The starting design is an antibody Fv set against an ATP-binding sugar transporter from a pro-phage family in Lysobacter, possibly a single domain of it. Its heavy chain lies along a helix, and its light chain covers the neighbouring strands. Every structure and outcome here is a computed prediction, untested at the bench.

Target: MTSPFENMDDVLFETLGVVARIERDGGHTVRSLIMVRDGVERLGEFQQVIGRARHVVARNSEWVFRRGDEVTLDGRTQSVETLVRDDGLINEAILHG

Starting design: VH: QVQLLESGAVLARPGTSVKISCKASGFNVRNKPIHWVKQRPGQGLEWIGGNQVLLGLTMYDPKFQGRVTITADTSTSTVFMELSSLRSEDTAVYYCARLEKKTPQYWGQGTLVTVSS VL: DIQMTQSPSSLSASVGDRVTITCKASQDSNGPISWYQQKPEKAPKSLIYYFDRLEDGVPSRFSGSGSGTDYTLTISSLQPEDFATYYCLQLLGLTGTFGGGTKVEIK

Computed backbone of the complex, before any changes:
Amino acid sequence: MTSPFENMDDVLFETLGVVARIERDGGHTVRSLIMVRDGVERLGEFQQVIGRARHVVARNSEWVFRRGDEVTLDGRTQSVETLVRDDGLINEAILHG
Amino acid sequence: QVQLLESGAVLARPGTSVKISCKASGFNVRNKPIHWVKQRPGQGLEWIGGNQVLLGLTMYDPKFQGRVTITADTSTSTVFMELSSLRSEDTAVYYCARLEKKTPQYWGQGTLVTVSS
Amino acid sequence: DIQMTQSPSSLSASVGDRVTITCKASQDSNGPISWYQQKPEKAPKSLIYYFDRLEDGVPSRFSGSGSGTDYTLTISSLQPEDFATYYCLQLLGLTGTFGGGTKVEIK
Repeated sequence: MTSPFENMDDVLFETLGVVARIERDGGHTVRSLIMVRDGVERLGEFQQVIGRARHVVARNSEWVFRRGDEVTLDGRTQSVETLVRDDGLINEAILHG
Repeated sequence: QVQLLESGAVLARPGTSVKISCKASGFNVRNKPIHWVKQRPGQGLEWIGGNQVLLGLTMYDPKFQGRVTITADTSTSTVFMELSSLRSEDTAVYYCARLEKKTPQYWGQGTLVTVSS
Repeated sequence: DIQMTQSPSSLSASVGDRVTITCKASQDSNGPISWYQQKPEKAPKSLIYYFDRLEDGVPSRFSGSGSGTDYTLTISSLQPEDFATYYCLQLLGLTGTFGGGTKVEIK
């Protein structure tokens, strides 16, 4: 039996997600359905805002982001800086570039 | 196993309405988008609209806006498509399909609607 | 609204031929492209999703390619069971647009 949270995640990705091109190691590429969060605040050691970044979110069944992955959306390519969350069902990464 | 079973063929008069059902087994229509596709005899596929019950979203192709209504009954796992103000060009097979990975992967058998002139 | 122009509308080919079918979107919407095969009096069958990913159970002779507005379905070595009509679809949210179809006839 699928949990309500897994079912809601699928509905959100299938309805609101965008398909991005993801390239790893210069040759391994996929097109995967991801979510984009723009303008996410970055906090420093004293909880001050030190910048804003785009985050990308994927279902682990589709893609687990890794530092250096190149993500292309709307003709713009950005690199994964780091994962910020991975709960085994979905994972979230910060983009830079 | 996933199956979509549509209601039977319909003979209709111009200016009337038709309501086609699409009963899902193996899943509930609350959880997966159901889309409707038209195909006139010997012609290509045309998108009508789609429904995502859990989010309360229904979208129609502009060509059908105002004449089509897509609804669902989650207690029976059935989606309905009603097409009003029927014309001769509405004579077609109407498919329901379930989306997976933004792709209609599971299709009903099709419902022939014939609009007599 | 997005228009999908599919070409050719029909073609004849021999078993073993390489077949190429194209779809051109009227604008780059980032919506995923998928490809379908339909045989007479049957519902369509999904072949390719997300531009270039093969559905489970679909033979590897089928491939998808393209970006921006120009997309291609290729059958690398046509087989007798491949005669059918092929359609592209661009789906954006709950809205989709089919190409006009390409009838592939085996000589």

Numbering runs sequentially along each chain. Binder residues are marked heavy or light, and all others belong to the target. On the helix side, heavy N31 touches N7, while heavy Q52, L54 and L55 surround V11, the leucines extending to M8 and T15. Heavy K101 and K102 hydrogen-bond to E14. On the strand side, light P32, Y50 and F51 cover V19, light D52 forms a salt bridge with R31, and light N30 hydrogen-bonds to the loop residue D74. Each mutant is compared with the template, the best design so far.

The first mutant, heavy N31R + heavy L54W, is predicted to bind about as well as the template. The CDR-H1 arginine touches N7 as the asparagine did. The CDR-H2 tryptophan keeps M8 and V11 and also reaches N7. There seems to be room for bulk here, but no evident reward. The template stays.

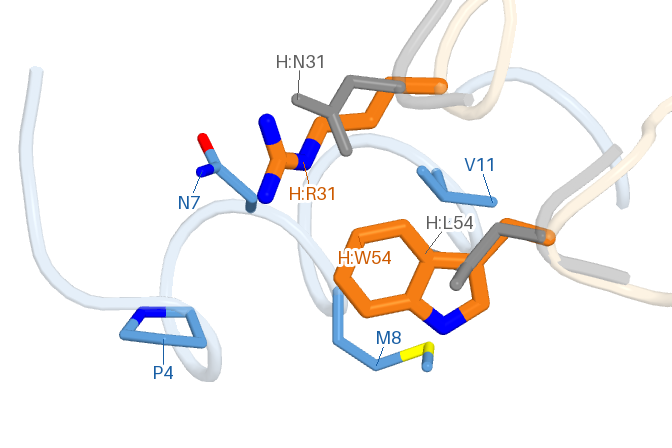
Heavy N31R + heavy L54W beside N7, M8 and V11, with old side chains gray, new ones orange and target residues blue. In every panel, a dashed line is a polar contact in that particular model; some don't hold up in repeat predictions, and the text doesn't count them.

With heavy L55H + light Y50H, engagement will likely be impaired. The leucine lay against V11 and T15, and the CDR-L2 tyrosine against V19, R31 and S32. The mutant has no reliable placement, so its contacts cannot be read. Either histidine could be responsible.

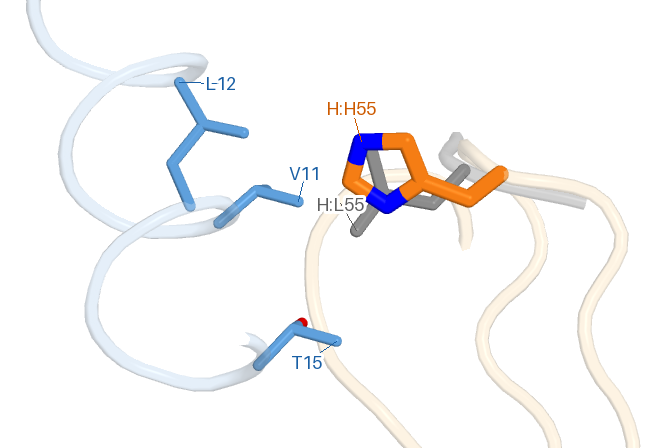
Heavy L55H near V11, L12 and T15, with the mutant laid onto the template's pose.

For light N30S + light D52E, predicted affinity holds steady. The CDR-L1 serine keeps the hydrogen bond to D74 and adds contact with L73, while heavy Q52 picks up T15. Glutamate preserves the salt bridge to R31, suggesting that either acid can serve. Neither swap is kept.

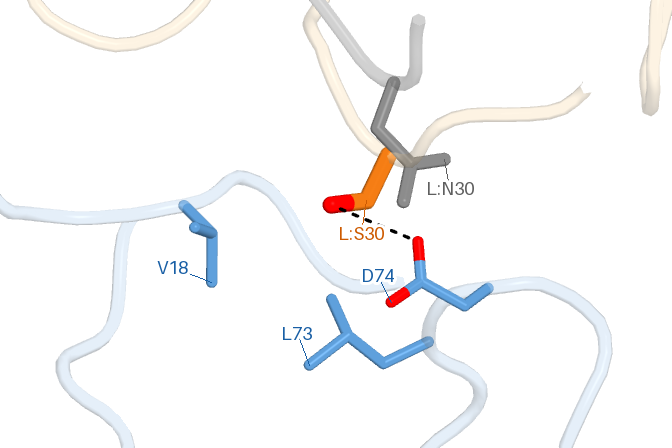
Light N30S beside V18, L73 and D74.

Against the template, light Y50P + light F51L is predicted to bind more weakly, and its position becomes uncertain. Both aromatic rings lay over V19 and R31. Losing those broad surfaces may matter, as may proline's constraint on the CDR-L2 backbone, but the pair cannot separate these causes.

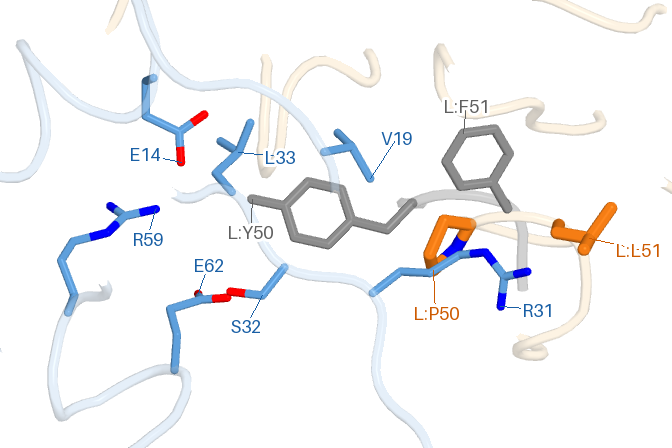
Light Y50P + light F51L near V19, R31, S32 and L33.

If the binder takes on light P32N, engagement will likely be preserved. Asparagine rests against V19 as proline did. Light F51 loses V19, while light N30 gains L73 and heavy Q52 gains T15. This CDR-L1 position apparently does not need the proline ring. The template is unchanged.

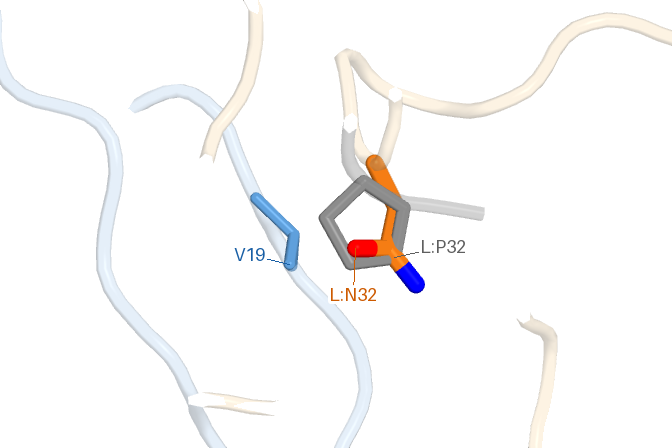
Light P32N next to V19.

For light D52Y, predicted affinity declines, and no dependable pose emerges. Aspartate paired with the positive charge of R31, which a neutral tyrosine cannot match. Since glutamate was tolerated, the lost charge is a plausible cause, though the ring's bulk could contribute.

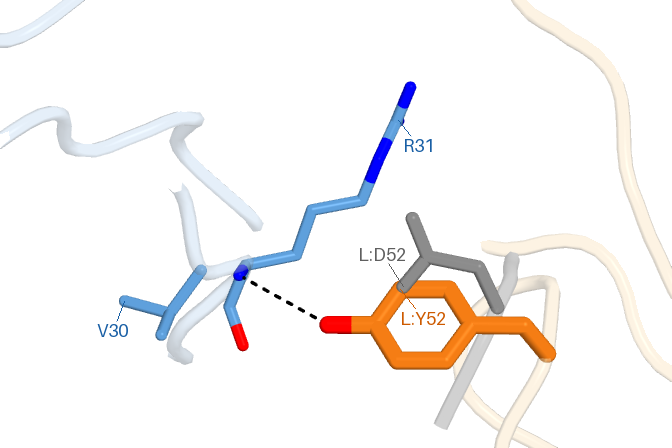
Light D52Y near V30 and R31.

Heavy L54I + heavy L55D comes out weaker than the template in the prediction, with no settled binding mode. The leucines covered M8, V11 and T15 on the helix. Isoleucine stays hydrophobic, whereas aspartate would bring a charge against a largely nonpolar surface. That makes aspartate the likelier culprit, though it is not tested alone.

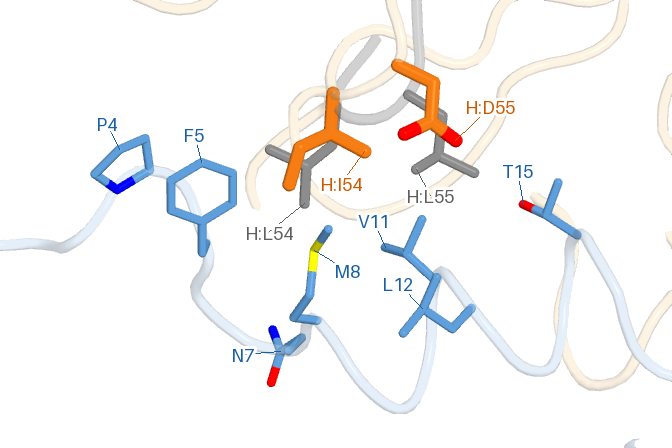
Heavy L54I + heavy L55D near M8, V11, L12 and T15.

With heavy L55T alone, engagement is expected to suffer, and the pose is again uncertain. Threonine is shorter and more polar than the leucine that spanned V11 and T15. This single swap shows that the position matters, probably as nonpolar cover for the helix.

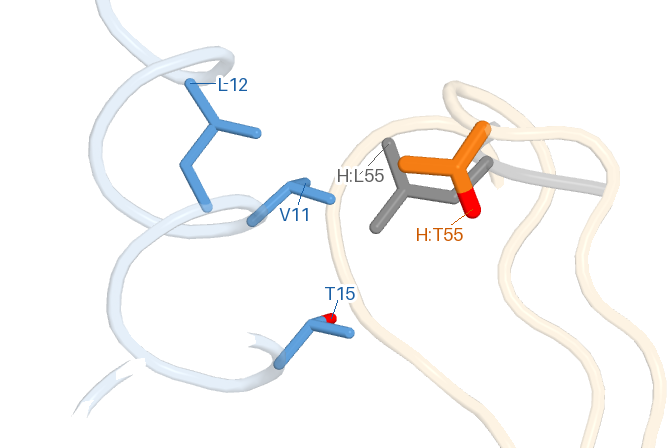
Heavy L55T near V11, L12 and T15.

For heavy N31F + heavy L55V, modelled affinity holds steady. Phenylalanine keeps N7 and extends to V11, while valine only grazes V11 and gives up T15. Valine may be tolerated because it is threonine's nonpolar look-alike, or the phenylalanine may be making up for it. The template stands.

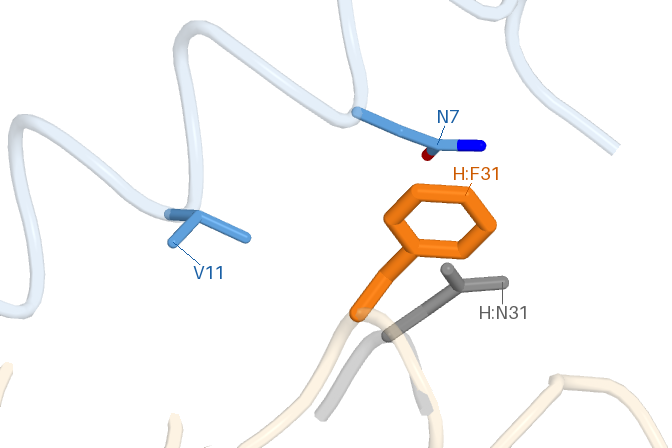
Heavy N31F beside N7 and V11.

Next to the template, heavy L55W + heavy L57R is predicted to bind more weakly, and cannot be placed with confidence. Heavy L57, also in CDR-H2, only brushed T15, whereas heavy L55 sat against both T15 and V11. Tryptophan may be too large, or arginine's charge may be unwelcome nearby.

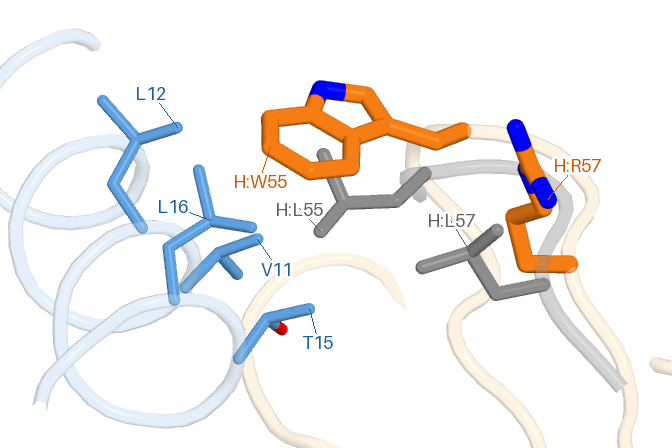
Heavy L55W + heavy L57R near V11, L12, T15 and L16.

Given heavy L55K, the binder will likely engage less well, and it finds no trustworthy pose. Lysine has a long aliphatic stem, but its charged tip would come near the patch that leucine covered at V11 and T15. Length without a nonpolar end seems insufficient.

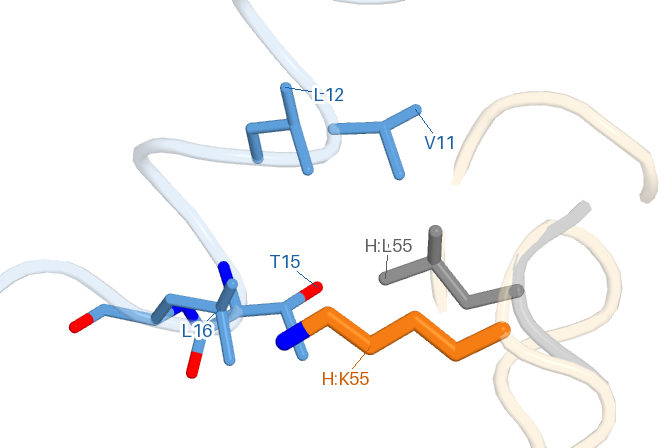
Heavy L55K near V11, L12, T15 and L16, with the mutant laid onto the template's pose.

For heavy N31L + light N30S, predicted affinity improves. The leucine retains N7 and adds hydrophobic contact with V11. The serine loses the hydrogen bond to D74 and only skims V19, L73 and D74. Heavy Q52 and light L94 both settle against T15. Fuller cover of the helix may explain the gain, but neither swap is isolated, and phenylalanine also reached V11 in a mutant that gained nothing. Both swaps enter the template.

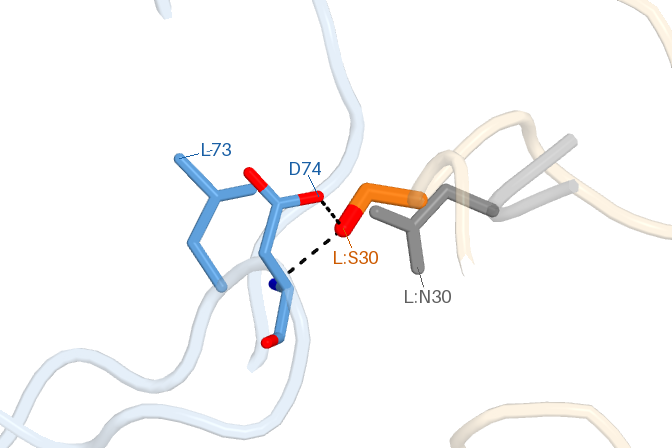
Light N30S beside L73 and D74.

Heavy L55H + light D28N is predicted to bind far more weakly than the new template, and its pose is unresolved. Heavy L55 had been contacting L12 as well as V11 and T15. Light D28, in CDR-L1, lay against the like-charged D74, so an amide might have eased repulsion. The earlier single swaps at heavy 55 cast suspicion on the histidine, without clearing the asparagine.

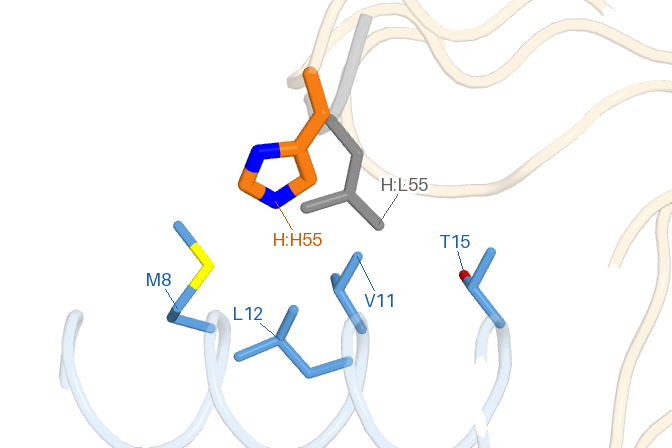
Heavy L55H near M8, V11, L12 and T15, with the mutant laid onto the template's pose.

If the binder takes on heavy P33Q + light L92T, engagement should be preserved, by prediction. In CDR-H1, glutamine hydrogen-bonds to the backbone of E14, where proline only grazed T15. In CDR-L3, threonine loses leucine's faint contact with V18. Heavy K102 gains a backbone hydrogen bond to E14 and the close charge pairing of light D28 with D74 disappears, but heavy Q52 and light L94 leave T15. Gains and losses may cancel, and the template stays.

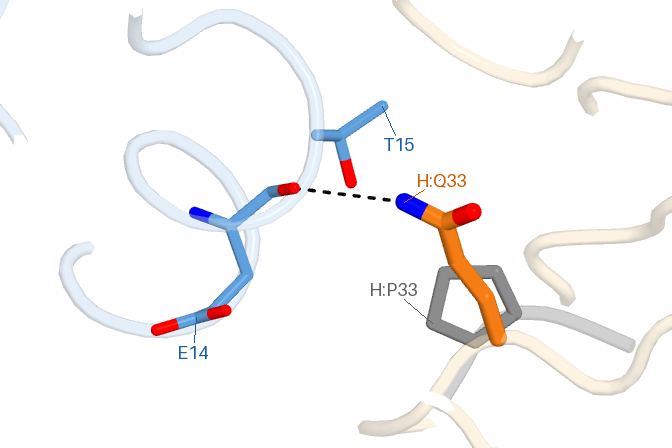
Heavy P33Q beside E14 and T15.

For light D52M + light G93S, computed affinity declines. Methionine keeps only a glancing contact with R31, and the salt bridge is gone. The CDR-L3 serine hydrogen-bonds to the backbone of T15, which glycine merely brushed. As with tyrosine, the missing negative charge is the likely cost, although serine's share is unknown.

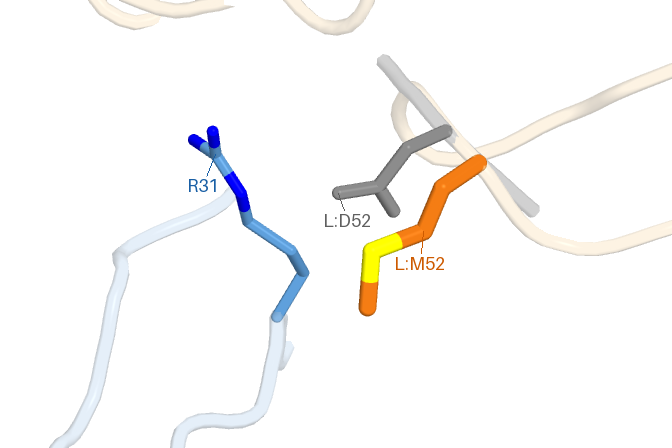
Light D52M next to R31.

Compared with the template, heavy T103S + light P32V is predicted to bind more tightly. Neither threonine nor serine at this CDR-H3 position makes a lasting target contact, and valine rests on V19 as proline did. The contacts do not explain the gain. Both swaps are carried forward.

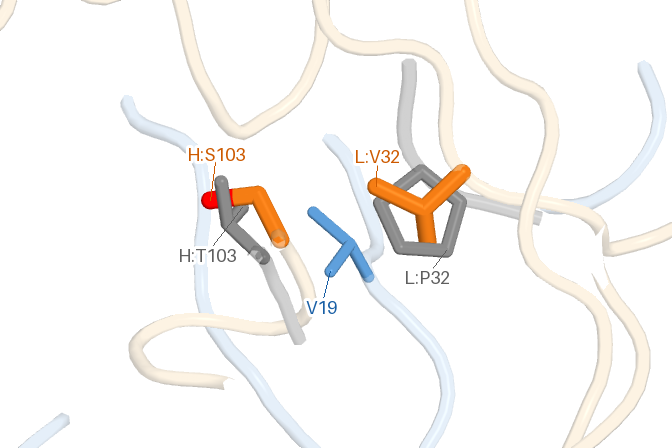
Heavy T103S + light P32V, with V19 drawn.

With heavy K101L, engagement will likely be enhanced. In the template, this CDR-H3 lysine has no persistent contact. Leucine nestles against E14, T15, G17 and L33, and its backbone hydrogen-bonds to E14. The pose shifts, bringing heavy L55 and L57 onto L16 and heavy E100 against E14. Heavy K32 loses a salt bridge to E14, and heavy K102 loses hydrogen bonds to the backbones of T15 and G17. Burying a nonpolar side chain between helix and strand appears to outweigh those losses. The swap is kept.

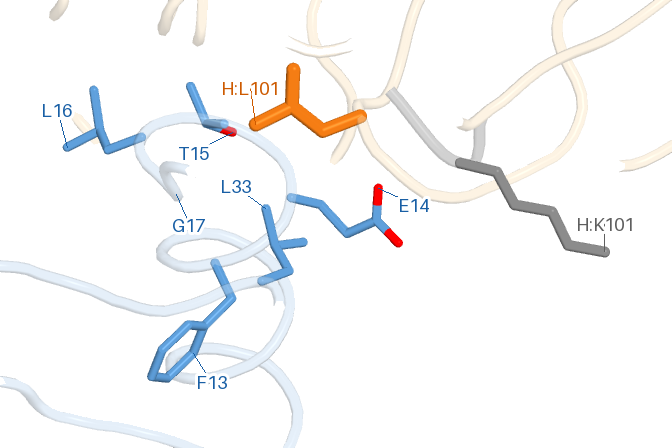
Heavy K101L among E14, T15, G17 and L33, with the old binder laid onto the new pose.

The best design carries heavy N31L + K101L + T103S and light N30S + P32V. It is predicted to bind far better than the start, with a confidently modelled interface.

Final design: VH: QVQLLESGAVLARPGTSVKISCKASGFNVRLKPIHWVKQRPGQGLEWIGGNQVLLGLTMYDPKFQGRVTITADTSTSTVFMELSSLRSEDTAVYYCARLELKSPQYWGQGTLVTVSS VL: DIQMTQSPSSLSASVGDRVTITCKASQDSSGVISWYQQKPEKAPKSLIYYFDRLEDGVPSRFSGSGSGTDYTLTISSLQPEDFATYYCLQLLGLTGTFGGGTKVEIK

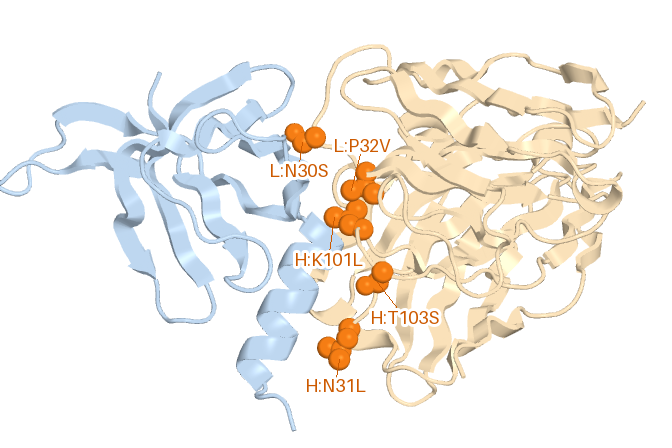
The final complex, with the target pale blue, the binder pale orange and side chains that differ from the start as orange spheres.

The predictions favor nonpolar cover along the target helix. Leucines at heavy 31, 54 and 55, helped by heavy Q52 and L57 and light L94, cover M8, V11, L12, T15 and L16. Heavy 55 looks especially selective and suits a medium-sized aliphatic side chain. Leucine at heavy 101, between the helix end and L33, is the one gain traced to a single swap.

Around this core, the final model uses polar partners. E14 takes hydrogen bonds from the CDR-H3 backbone and heavy S103, and heavy K102 pairs with E62. Light S30 hydrogen-bonds to D74 and the backbone of V19. On the strands, the predictions favor an acid at light 52 facing R31, with aromatic light F51 over V19 and R31.

The changes to avoid, on these predictions, are polar, charged or bulky aromatic side chains at heavy 55, removal of the negative charge at light 52, and replacement of the light 50 and 51 aromatics together.